# Reading a Mixed Surface: Polar Anchors and Aromatic Contacts on an SMP-30-Family Protein

The target is an SMP-30/gluconolactonase/LRE family protein, and the site considered here poses a mixed chemical problem. Tyrosine, tryptophan and phenylalanine side chains offer broad faces for packing. Beside them lie serines, an arginine, a histidine and glycine-rich loops whose exposed backbone can hydrogen-bond. A binder must cover the greasy parts without leaving the polar parts unsatisfied.

Every structure here, and every gain, loss or tie in binding, is a computed estimate and not a laboratory measurement. Whether any of these designs really binds is unknown.

Target sequence: MTEYRCTWWEYTGRYSEFVGAVSSPIMRNLETGEELSGADLPDGALWVAGGDPDLYPKGPDGLAICCRIPGGHTWFIDGRASNCTMKDETEHRCWVRHGTVGELIHVDKAGKTCAAGAGSIAATGFHGFLHYGVLRDC

Starting binder sequence: SEEEEELEKIAEKLLEAAKDMSDEEVDKFLHSKKEVLAYKGFSEKTIRRFLNEVMKRHLKEQQ

A model of the two together, with the target as the first chain:
């Protein structure tokens, strides 16, 4: 079992210099002020999706919150488990996200009607939990 | 592979959309696709490699 303490990041509005390769957005850690390329964010990094918000599932605060998970993948927290049995229900969510930008995030199962696991996350080859600001690989 | 086929279809669409853009416009256009690709399940390494390949093809077509 591996644990990752979550950290909050935001887009700075700046990009790395274009030098014949596609430039990268620069992100800033909300607590420390450290800056990294978005591609280099550590596992457990959290941020608000910067694109068209209508493309992504949103939480109750209207935000689409992303988490970096192992392997360089991005988990869209307010979405569905990969094993969700209610795929045709457009408003169904497998999880309930507690917390918003800058807060400790906690993710629970959204009730008893979905066959997804008991509050576990199953996304892009990652299976684990996000509890009280800690991402756990199980 | 299924992944390679999906990416090639996306590349064709991106190149067509970008054909009259300047290099800076293409860079910004490709930025806008990073999170959509991440939402489709591609890793940051795959996304970077893919978008750089699309940029290279665009630059070659401008010769």
């Amino acid at each position: 079992m591996t644990e990752y303490r979550c950290t909050w990041w935001e887009y700075t509005g700046r990009y790395s210099e274009f030098v014949g390769a596609v430039s990268s957005p620069i992100m800033r850690n909300l607590e420390t002020g450290e800056e990294l390329s978005g591609a280099d964010l550590p596992d457990g990094a959290l941020w608000v999706a910067g694109g068209d918000p209508d493309l992504y599932p949103k939480g109750p605060d209207g935000l689409a919150i992303c988490c970096r998970i192992p392997g360089g993948h991005t988990w869209f927290i307010d979405g569905r488990a990969s094993n969700c049995t209610m795929k045709d229900e457009t408003e169904h969510r497998c999880w309930v996200r507690h917390g918003t930008v800058g807060e400790l995030i906690h993710v629970d199962k959204a009730g008893k009607t979905c066959a997804a696991g008991a509050g576990s996350i199953a996304a892009t080859g990652f299976h684990g939990f996000l509890h009280y600001g800690v991402l756990r690989d199980c | 592979s299924e992944e390679e086929e999906e990416l090639e279809k996306i590349a064709e669409k991106l190149l067509e959309a970008a054909k009259d853009m300047s290099d800076e416009e293409v860079d910004k256009f490709l930025h806008s696709k990073k999170e959509v690709l991440a939402y489709k399940g591609f890793s940051e390494k795959t996304i970077r490699r893919f978008l750089n390949e699309v940029m290279k093809r665009h630059l070659k077509e401008q010769q």

The binder is a small three-helix protein. Its second and third helices, with the loop between them, face the target. Each mutant below is made from the working design, the best found so far, and replaces it only if its predicted binding is better.

## The serine loop and the arginine

Think of D23P + V36P + E44D as a large downgrade to predicted binding; the working design stays as it was. On helix 2, the binder's Asp23 lies only close to target Phe18, whereas Pro23 packs against it. Val36 makes a backbone hydrogen bond to target Tyr56; Pro36 instead packs on target Leu55 and Tyr56. At the start of helix 3, Glu44 packs on target Ala39 and Arg68, forms a salt bridge with Arg68 and pairs backbone to backbone with Gly72. Asp44 keeps the salt bridge and the pairing and adds a hydrogen bond to target Thr74, but gives up the packing on Ala39. The shorter acid may simply cover less, though these contacts do not account for so large a drop.

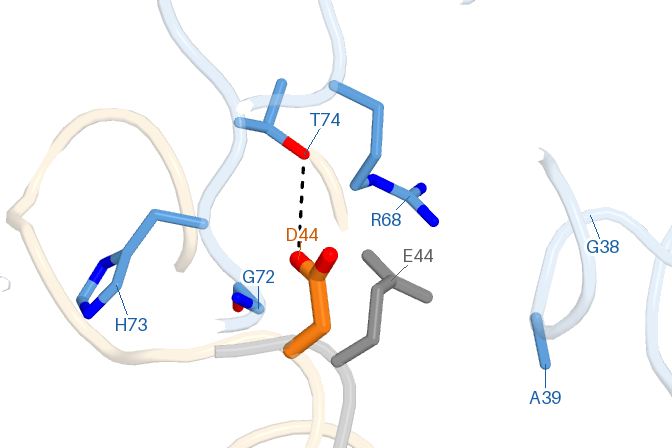
Close-up of E44D near target residues Ala39, Arg68, Gly72 and Thr74, with the old side chain in gray, the new one in orange and the target's residues in blue. Only one of the repeated predictions is pictured each time, with dashes for its possible hydrogen bonds; the text goes by what most predictions agree on, which may be fewer bonds.

Following D27Y + F42T + L51F + N52V, the target is predicted to be bound far worse than by the working design, which is retained. Asp27, on helix 2, packs on target Phe18 and Ser23 and hydrogen-bonds to both the side chain and the backbone of Ser23. Asn52, on helix 3, hydrogen-bonds to the backbone of target Val22 and packs on Ala21. Phe42 and Leu51 sit at the fringe, near His73 and Val22. The mutant's placement on the target is not predicted reliably, so no new contacts can be read. A likely factor is the loss of polar groups at 27 and 52, since valine's side chain cannot hydrogen-bond at all.

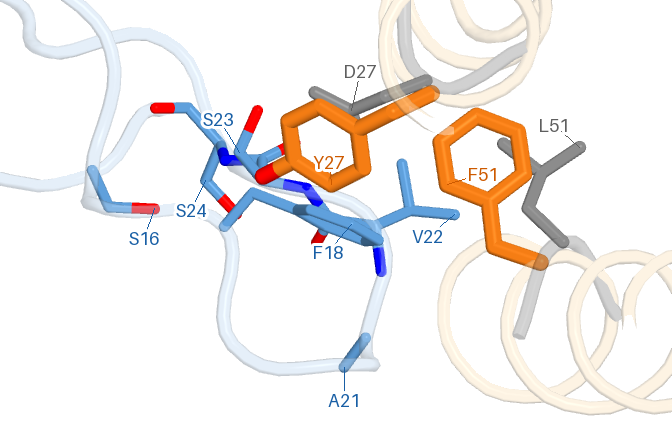
Close-up of D27Y and L51F, laid onto the earlier design's pose, near target residues Phe18, Val22 and Ser23.

When D27F + E35K + V36A + E44T is introduced, the modelled complex is far weaker, and the working design is unchanged. Glu35, in the middle of helix 2, hydrogen-bonds to target Tyr11 and Trp47 and to the backbone of Gly50, and packs on Ala49. Lysine reverses its charge. Phenylalanine at 27 cannot replace aspartate's hydrogen bonds to target Ser23, and threonine at 44 has no charge to pair with target Arg68. These losses plausibly add up, but the model settles on no dependable placement, and the shares cannot be separated.

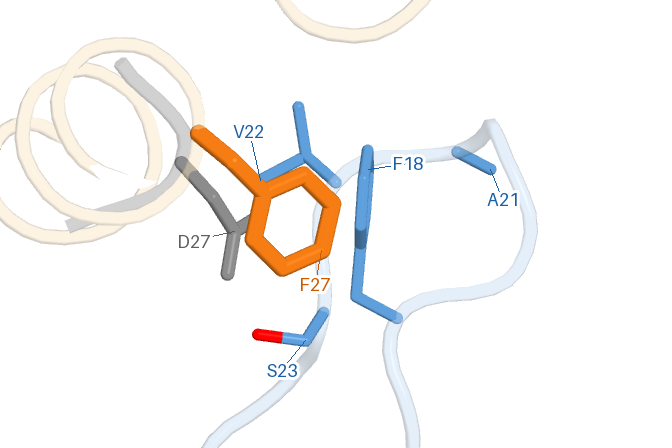
Close-up of D27F, laid onto the earlier design's pose, near target residues Phe18, Val22 and Ser23.

Think of Y39F + F42K + E44S + N52S as a strongly unfavorable change to predicted binding; it is not carried forward. Tyr39, at the end of helix 2, packs on target Tyr56, Pro57 and Phe76. Phenylalanine keeps the ring and loses only the hydroxyl, so it looks the mildest of the four. Serine at 44 removes the charge facing target Arg68, which is a plausible contributor. The binding pose is uncertain, so the part played by each substitution stays open.

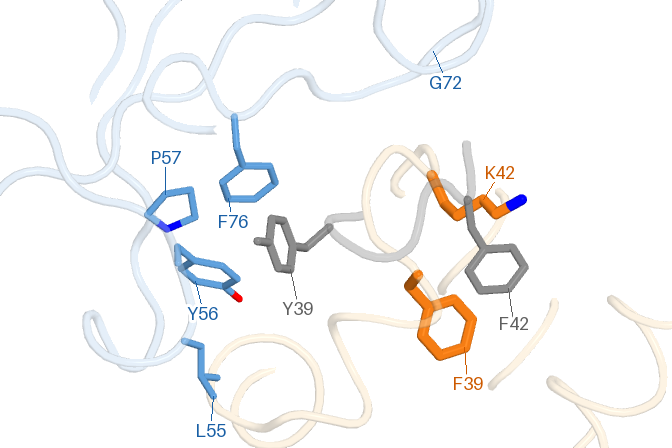
Close-up of Y39F and F42K, laid onto the earlier design's pose, near target residues Tyr56, Pro57, Gly72 and Phe76.

Following D27W + H31E + S43L + R48Y, the target is predicted to be bound much less well than by the working design, which stays in place. His31 lies one helical turn after Asp27, packs on target Tyr15 and Ser23 and hydrogen-bonds to Ser23. Ser43, in the loop, packs on target His73, while Arg48 only skirts Ala39 and Asp40. Tryptophan at 27 is far bulkier than aspartate and lacks its charge, a poor match for the polar contact with Ser23. With no trustworthy pose, that remains an inference about one member of a group.

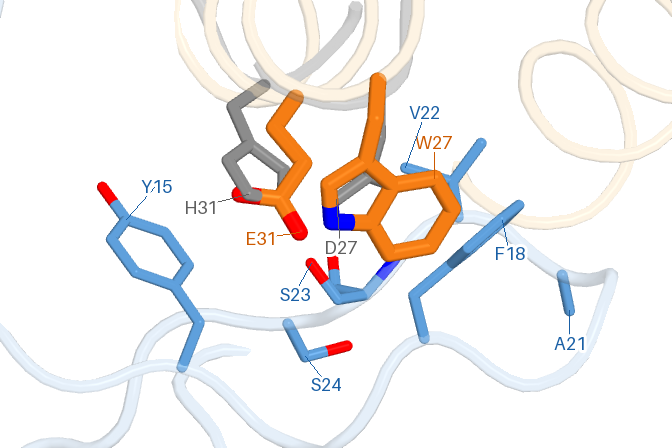
Close-up of D27W and H31E, laid onto the earlier design's pose, near target residues Tyr15, Phe18 and Ser23.

## The aromatic patch around Tyr56

When D27Y + K34L + Y39F is introduced, the complex is predicted to be far weaker, and the working design stands. Lys34, on helix 2, hydrogen-bonds to the backbone of target Ser23, the same residue that Asp27 holds. Leucine cannot make that bond with its side chain, so two substitutions here disturb the polar grip on one serine. That may be why the predicted placement is lost, although Y39F also alters the contact with target Tyr56, Pro57 and Phe76.

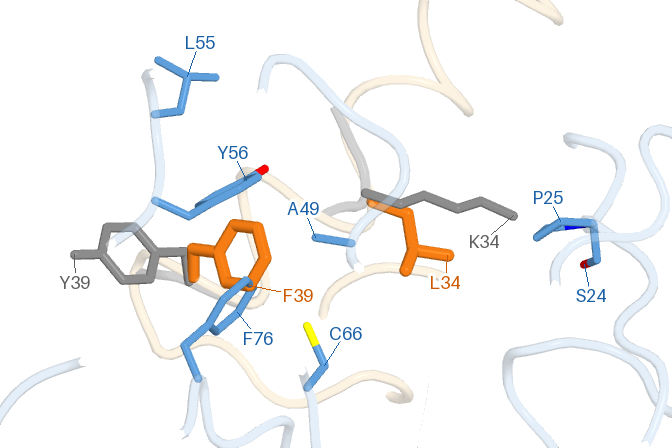
Close-up of Y39F and K34L, laid onto the earlier design's pose, near target residues Pro25, Leu55, Tyr56 and Phe76.

Think of V36K + Y39R + N52D as a severe downgrade to predicted binding, leaving the working design as before. Tyr39 presents an aromatic ring to target Tyr56, Pro57 and Phe76; arginine puts a positive charge there instead. Val36 contacts Tyr56 through its backbone, and lysine adds a second charge nearby. Asn52, which bonds to the backbone of target Val22, becomes a negatively charged aspartate. Charge set against a largely aromatic patch is a reasonable suspect, but no firm pose exists to confirm it.

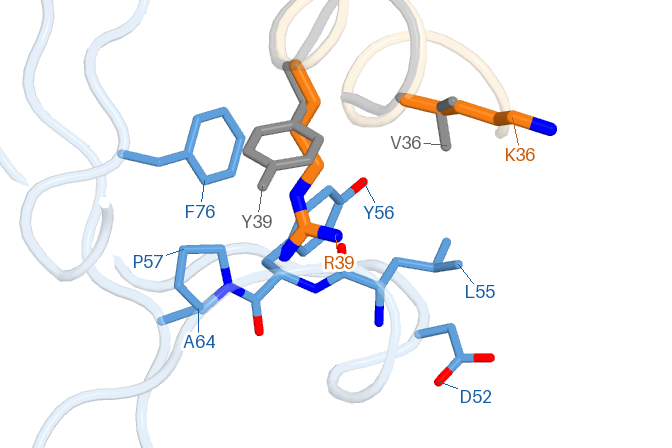
Close-up of Y39R and V36K, laid onto the earlier design's pose, near target residues Leu55, Tyr56, Pro57 and Phe76.

Following E35N + E44G + N52G, the target is expected to be bound far worse than by the working design, which is kept. Asparagine at 35 is still polar but shorter and uncharged, facing target Tyr11, Trp47 and the backbone of Gly50. Glycine at 44 and 52 removes both side chains outright, and with them the salt bridge to target Arg68 and the hydrogen bond to the backbone of Val22. The loss of those polar side chains probably matters, yet the model gives no reliable interface to inspect.

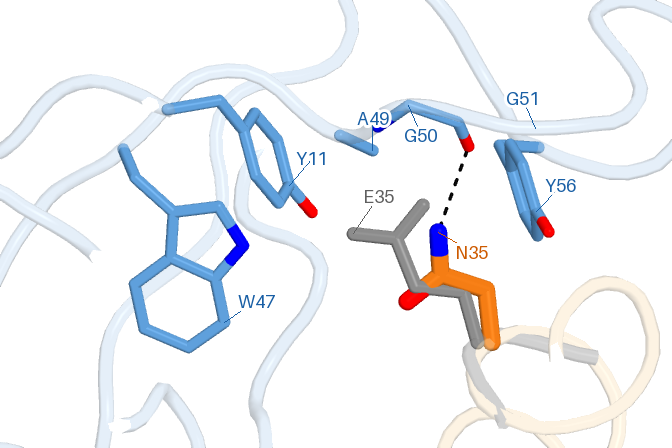
Close-up of E35N near target residues Tyr11, Trp47, Ala49 and Gly50.

## The arginine and histidine strands

When D23N + L30R + S43F + E44M is introduced, the modelled complex is much weaker, and nothing is carried forward. Leu30, on helix 2, packs on target Val22, a greasy contact that a charged arginine suits poorly. Methionine at 44 can still pack but cannot form a salt bridge with target Arg68. Phenylalanine at 43 is much larger than the serine that rests against target His73. Any of these could hurt; the computed pose is too unsure to rank them.

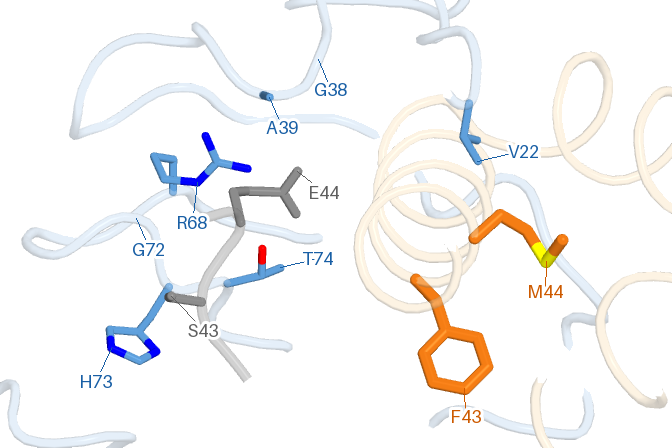
Close-up of E44M and S43F, laid onto the earlier design's pose, near target residues Ala39, Arg68, Gly72 and His73.

Think of F42W + E44D + R48V as a heavy loss in predicted binding; the working design remains. Asp44 preserves the negative charge opposite target Arg68, so charge alone does not explain the result. Phe42 and Arg48 make only slight contact, with target His73 and with Ala39 and Asp40 respectively. Their replacements change size in one case and remove a charge in the other. No new interface is confidently predicted, and the old contacts offer no clear reason for so large an effect.

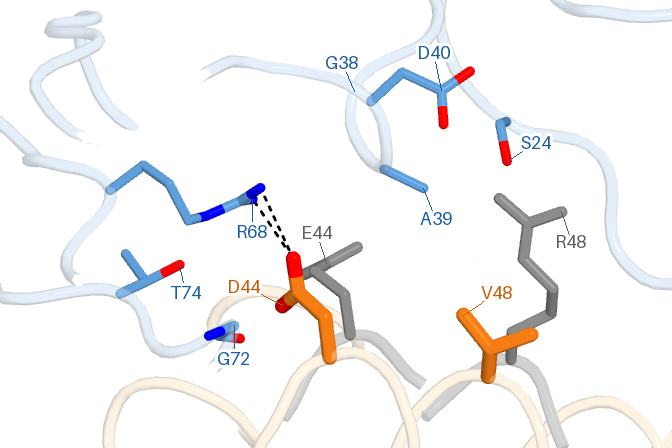
Close-up of E44D and R48V near target residues Ala39, Asp40, Arg68 and Thr74.

## The Tyr15 and Ser23 face

Following F29Y + H31N + V36P, the target is predicted to be bound better than by the running best, and this mutant becomes the working design. Asn31 still packs on target Tyr15 and hydrogen-bonds to Ser23, and now also hydrogen-bonds to that serine's backbone. Pro36 trades the backbone hydrogen bond to target Tyr56 for a light touch on Leu55 and Tyr56. Residue 29 has no steady target contact as either phenylalanine or tyrosine. The extra polar contact at Ser23 is a plausible source of the gain, but the three substitutions arrive together.

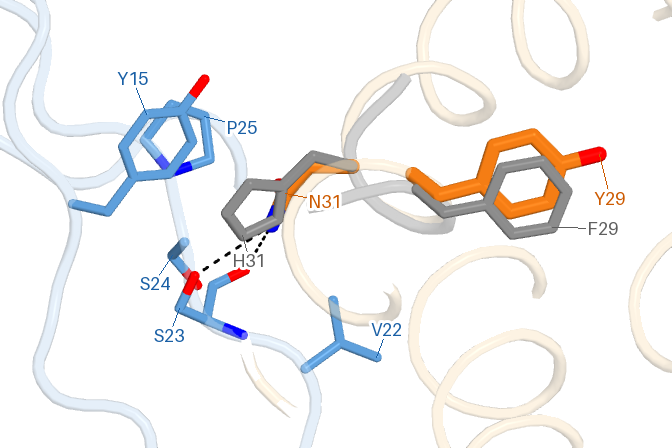
Close-up of H31N and F29Y near target residues Tyr15, Ser23 and Pro25.

When N31D + E35A + K40R + S43T is introduced into this new working design, the predicted complex is far weaker, and the design is left unaltered. Glu35 now also reaches the backbone of target Gly51, besides Tyr11, Trp47 and Gly50. Alanine can make none of these side-chain hydrogen bonds, a likely cost. Aspartate at 31 is close to asparagine in size but carries a charge. Lys40 has no steady target contact, and threonine at 43 is a modest enlargement beside target His73. The pose is again unreliable, so the blame cannot be divided.

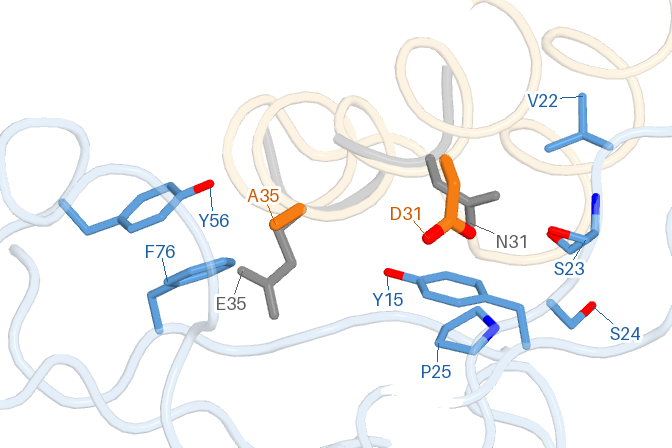
Close-up of E35A and N31D, laid onto the earlier design's pose, near target residues Tyr15, Ser23, Pro25 and Tyr56.

Think of N31H + E44D + E61L as a large step down in predicted binding, so the working design keeps Asn31. Here the contacts can be read. His31 packs on target Tyr15 and Pro25 but has lost both hydrogen bonds to Ser23. Asp44 keeps its salt bridge with target Arg68, packs on Gly72 and His73 and bonds to Thr74, but no longer packs on Ala39. Glu35 drops its bond to the backbone of Gly51, and Gly41 its backbone hydrogen bond to His73. Residue 61 lies off the interface. Lost polar contacts probably contribute, without isolating any one substitution.

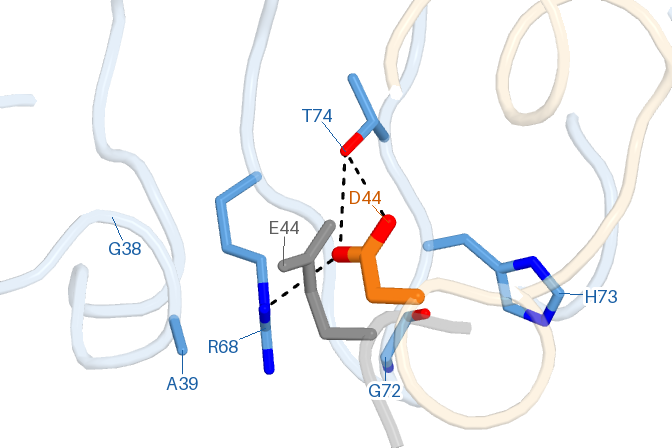
Close-up of E44D near target residues Ala39, Arg68, Gly72, His73 and Thr74.

## The Tyr11 and Trp47 pocket

Following D27L + E35I + S43N, the target is predicted to be bound far worse than by the working design, which persists. Leucine and isoleucine replace two acids that hydrogen-bond, one to target Ser23 and the other to Tyr11, Trp47 and the backbone of Gly50 and Gly51. Neither greasy side chain can form such bonds, which is the simplest explanation available. No settled pose shows what they do instead.

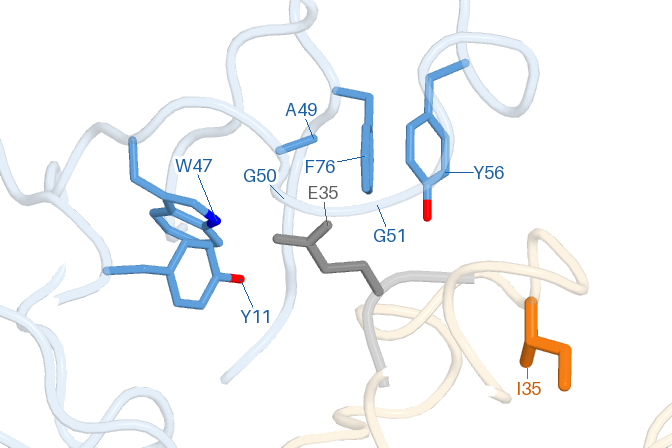
Close-up of E35I, laid onto the earlier design's pose, near target residues Tyr11, Trp47, Ala49 and Gly50.

When D27Y + K34Q + G41W + L59S is introduced, the modelled complex is far weaker, and the working design holds. Gly41, in the loop, makes a backbone hydrogen bond to target His73; tryptophan adds a very large side chain at that point. Glutamine at 34 remains polar but loses lysine's charge, and Leu59 only grazes target Gly20. Bulk at 41 and the missing acid at 27 are both reasonable suspects, with no confident interface to decide between them.

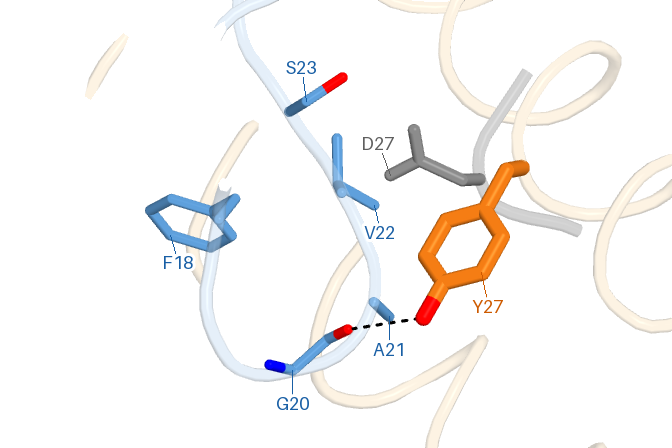
Close-up of D27Y near target residues Phe18, Ala21, Val22 and Ser23.

Think of E35N + K40R + F42Y as a marked downgrade to predicted binding; it leaves the working design untouched. Lys40 has no steady target contact, and Phe42 is only marginal beside target His73. That makes position 35 the most prominent contact altered. Asparagine can hydrogen-bond but has no negative charge, which may matter near target Tyr11 and Trp47. The placement is not dependable, so this stays tentative.

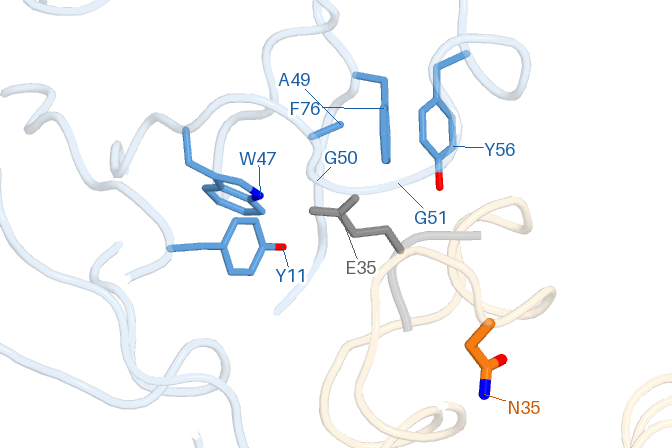
Close-up of E35N, laid onto the earlier design's pose, near target residues Tyr11, Trp47, Gly50 and Gly51.

Following E35M + E44M + L51R + L59Q, the target is expected to be bound far less well than by the working design, which is retained. Methionine replaces both acids, removing the hydrogen bonds to target Tyr11 and Trp47 and the salt bridge with Arg68. On helix 3, arginine and glutamine take over from leucines lying near target Val22 and Gly20. The exchange of polar for greasy and greasy for polar is a fair explanation, though no pose is predicted firmly enough to check it.

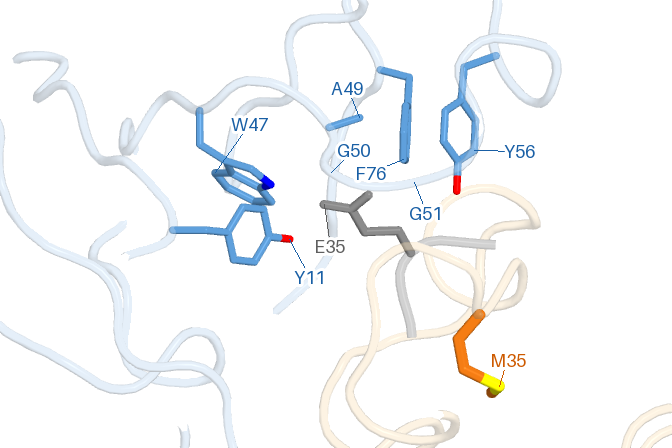
Close-up of E35M, laid onto the earlier design's pose, near target residues Tyr11, Trp47, Ala49 and Gly50.

When A17K + E35F + E44D + R49E is introduced, the predicted complex is far weaker, and the working design carries on. This time the new contacts are visible. Phe35 packs broadly on target Tyr11, Trp47, Ala49, Gly50 and Tyr56, but every hydrogen bond made by Glu35 is gone. Asp44 again keeps the salt bridge to Arg68 while losing Ala39. Residues 17 and 49 have no steady target contact. The added packing at 35 apparently does not repay the lost polar contacts, although E44D may share the cost.

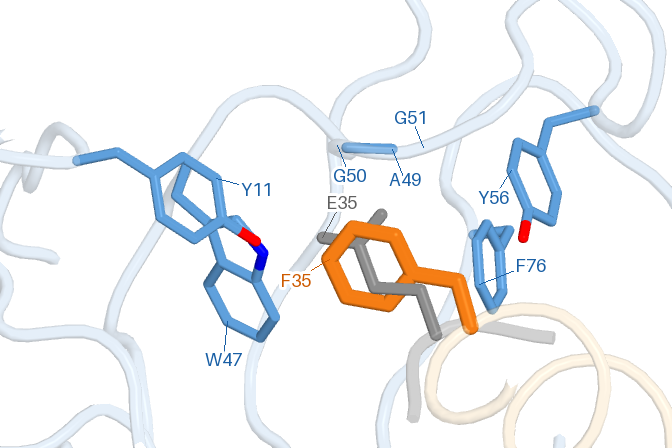
Close-up of E35F near target residues Tyr11, Trp47, Ala49, Gly50 and Tyr56.

Think of K28R + K34I + E35D + K56L as an upgrade to predicted binding; all four substitutions enter the working design. Asp35 keeps the hydrogen bonds to target Tyr11, Trp47 and the backbone of Gly50, while giving up the bond to Gly51 and the packing on Ala49. Ile34 exchanges its predecessor's hydrogen bond to the backbone of Ser23 for packing on Pro25. Arg28 now packs on target Tyr15, and Leu56, on helix 3, on Ala21. Elsewhere, Leu30 loses Val22 and Met55 loses Phe18. Wider packing with the acid retained may explain the gain, but the credit belongs to the group.

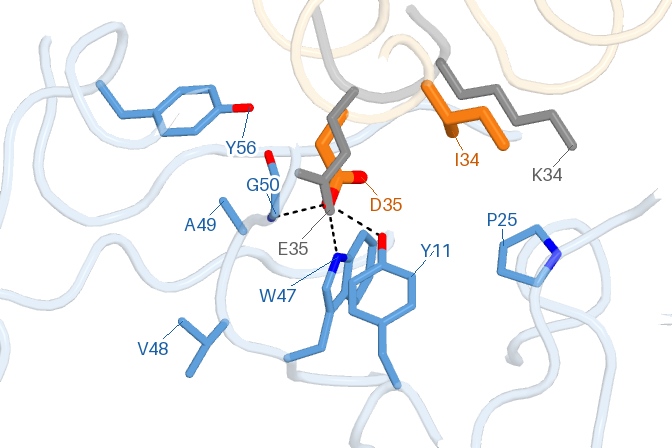
Close-up of E35D and K34I near target residues Tyr11, Pro25, Trp47 and Gly50.

This last mutant is the best design overall, and its binding is predicted to be far better than that of the starting design. It carries K28R, F29Y, H31N, K34I, E35D, V36P and K56L.

Final binder sequence: SEEEEELEKIAEKLLEAAKDMSDEEVDRYLNSKIDPLAYKGFSEKTIRRFLNEVMLRHLKEQQ

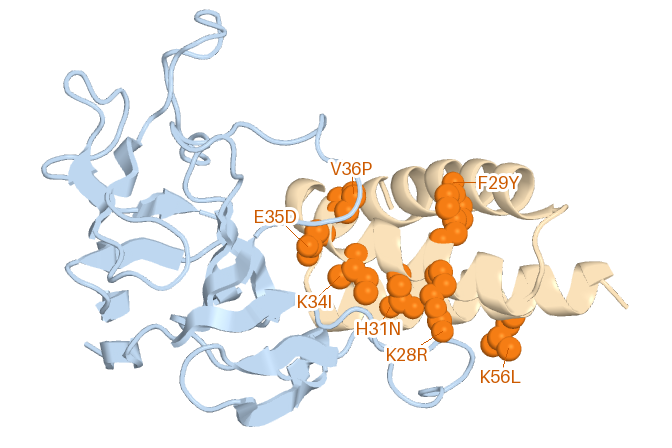
The whole final complex, with the target in pale blue, the binder in pale orange and the side chains that differ from the starting design as orange spheres.

## What this target wants from a binder

The predictions favor polar side chains at the serine loop. Asp27 and Asn31 both hydrogen-bond to target Ser23. Tyrosine, phenylalanine, tryptophan and leucine at 27 appear only in weaker mutants, as do glutamate, aspartate and a return to histidine at 31. Asn52 serves the neighboring backbone of Ala21 and Val22, and none of its replacements accompanies a gain.

At position 35, facing target Tyr11 and Trp47, a carboxylate is favored. Glutamate serves well, and aspartate belongs to the best design. Lysine, asparagine, alanine and greasy or aromatic side chains are better avoided. At 44, glutamate remains the preferred partner for target Arg68. Aspartate can keep the salt bridge, yet every mutant containing it is predicted to be far weaker, always alongside other changes.

Tyr39 supplies the aromatic surface for target Tyr56, Pro57 and Phe76; phenylalanine and arginine both occur only in weaker groups. Around this core, modest packing seems welcome: Ile34 on Pro25, Arg28 on Tyr15 and Leu56 on Ala21. Pro36 is compatible with the best design but also appears in a much weaker mutant, so it is no guarantee. In the loop, small residues at 41 and 43 beside target His73 are the safer choice.

The broad lesson is to keep the polar anchors first and add packing around them. Because the substitutions came in groups, these are preferences drawn from predictions, not proven rules for single residues.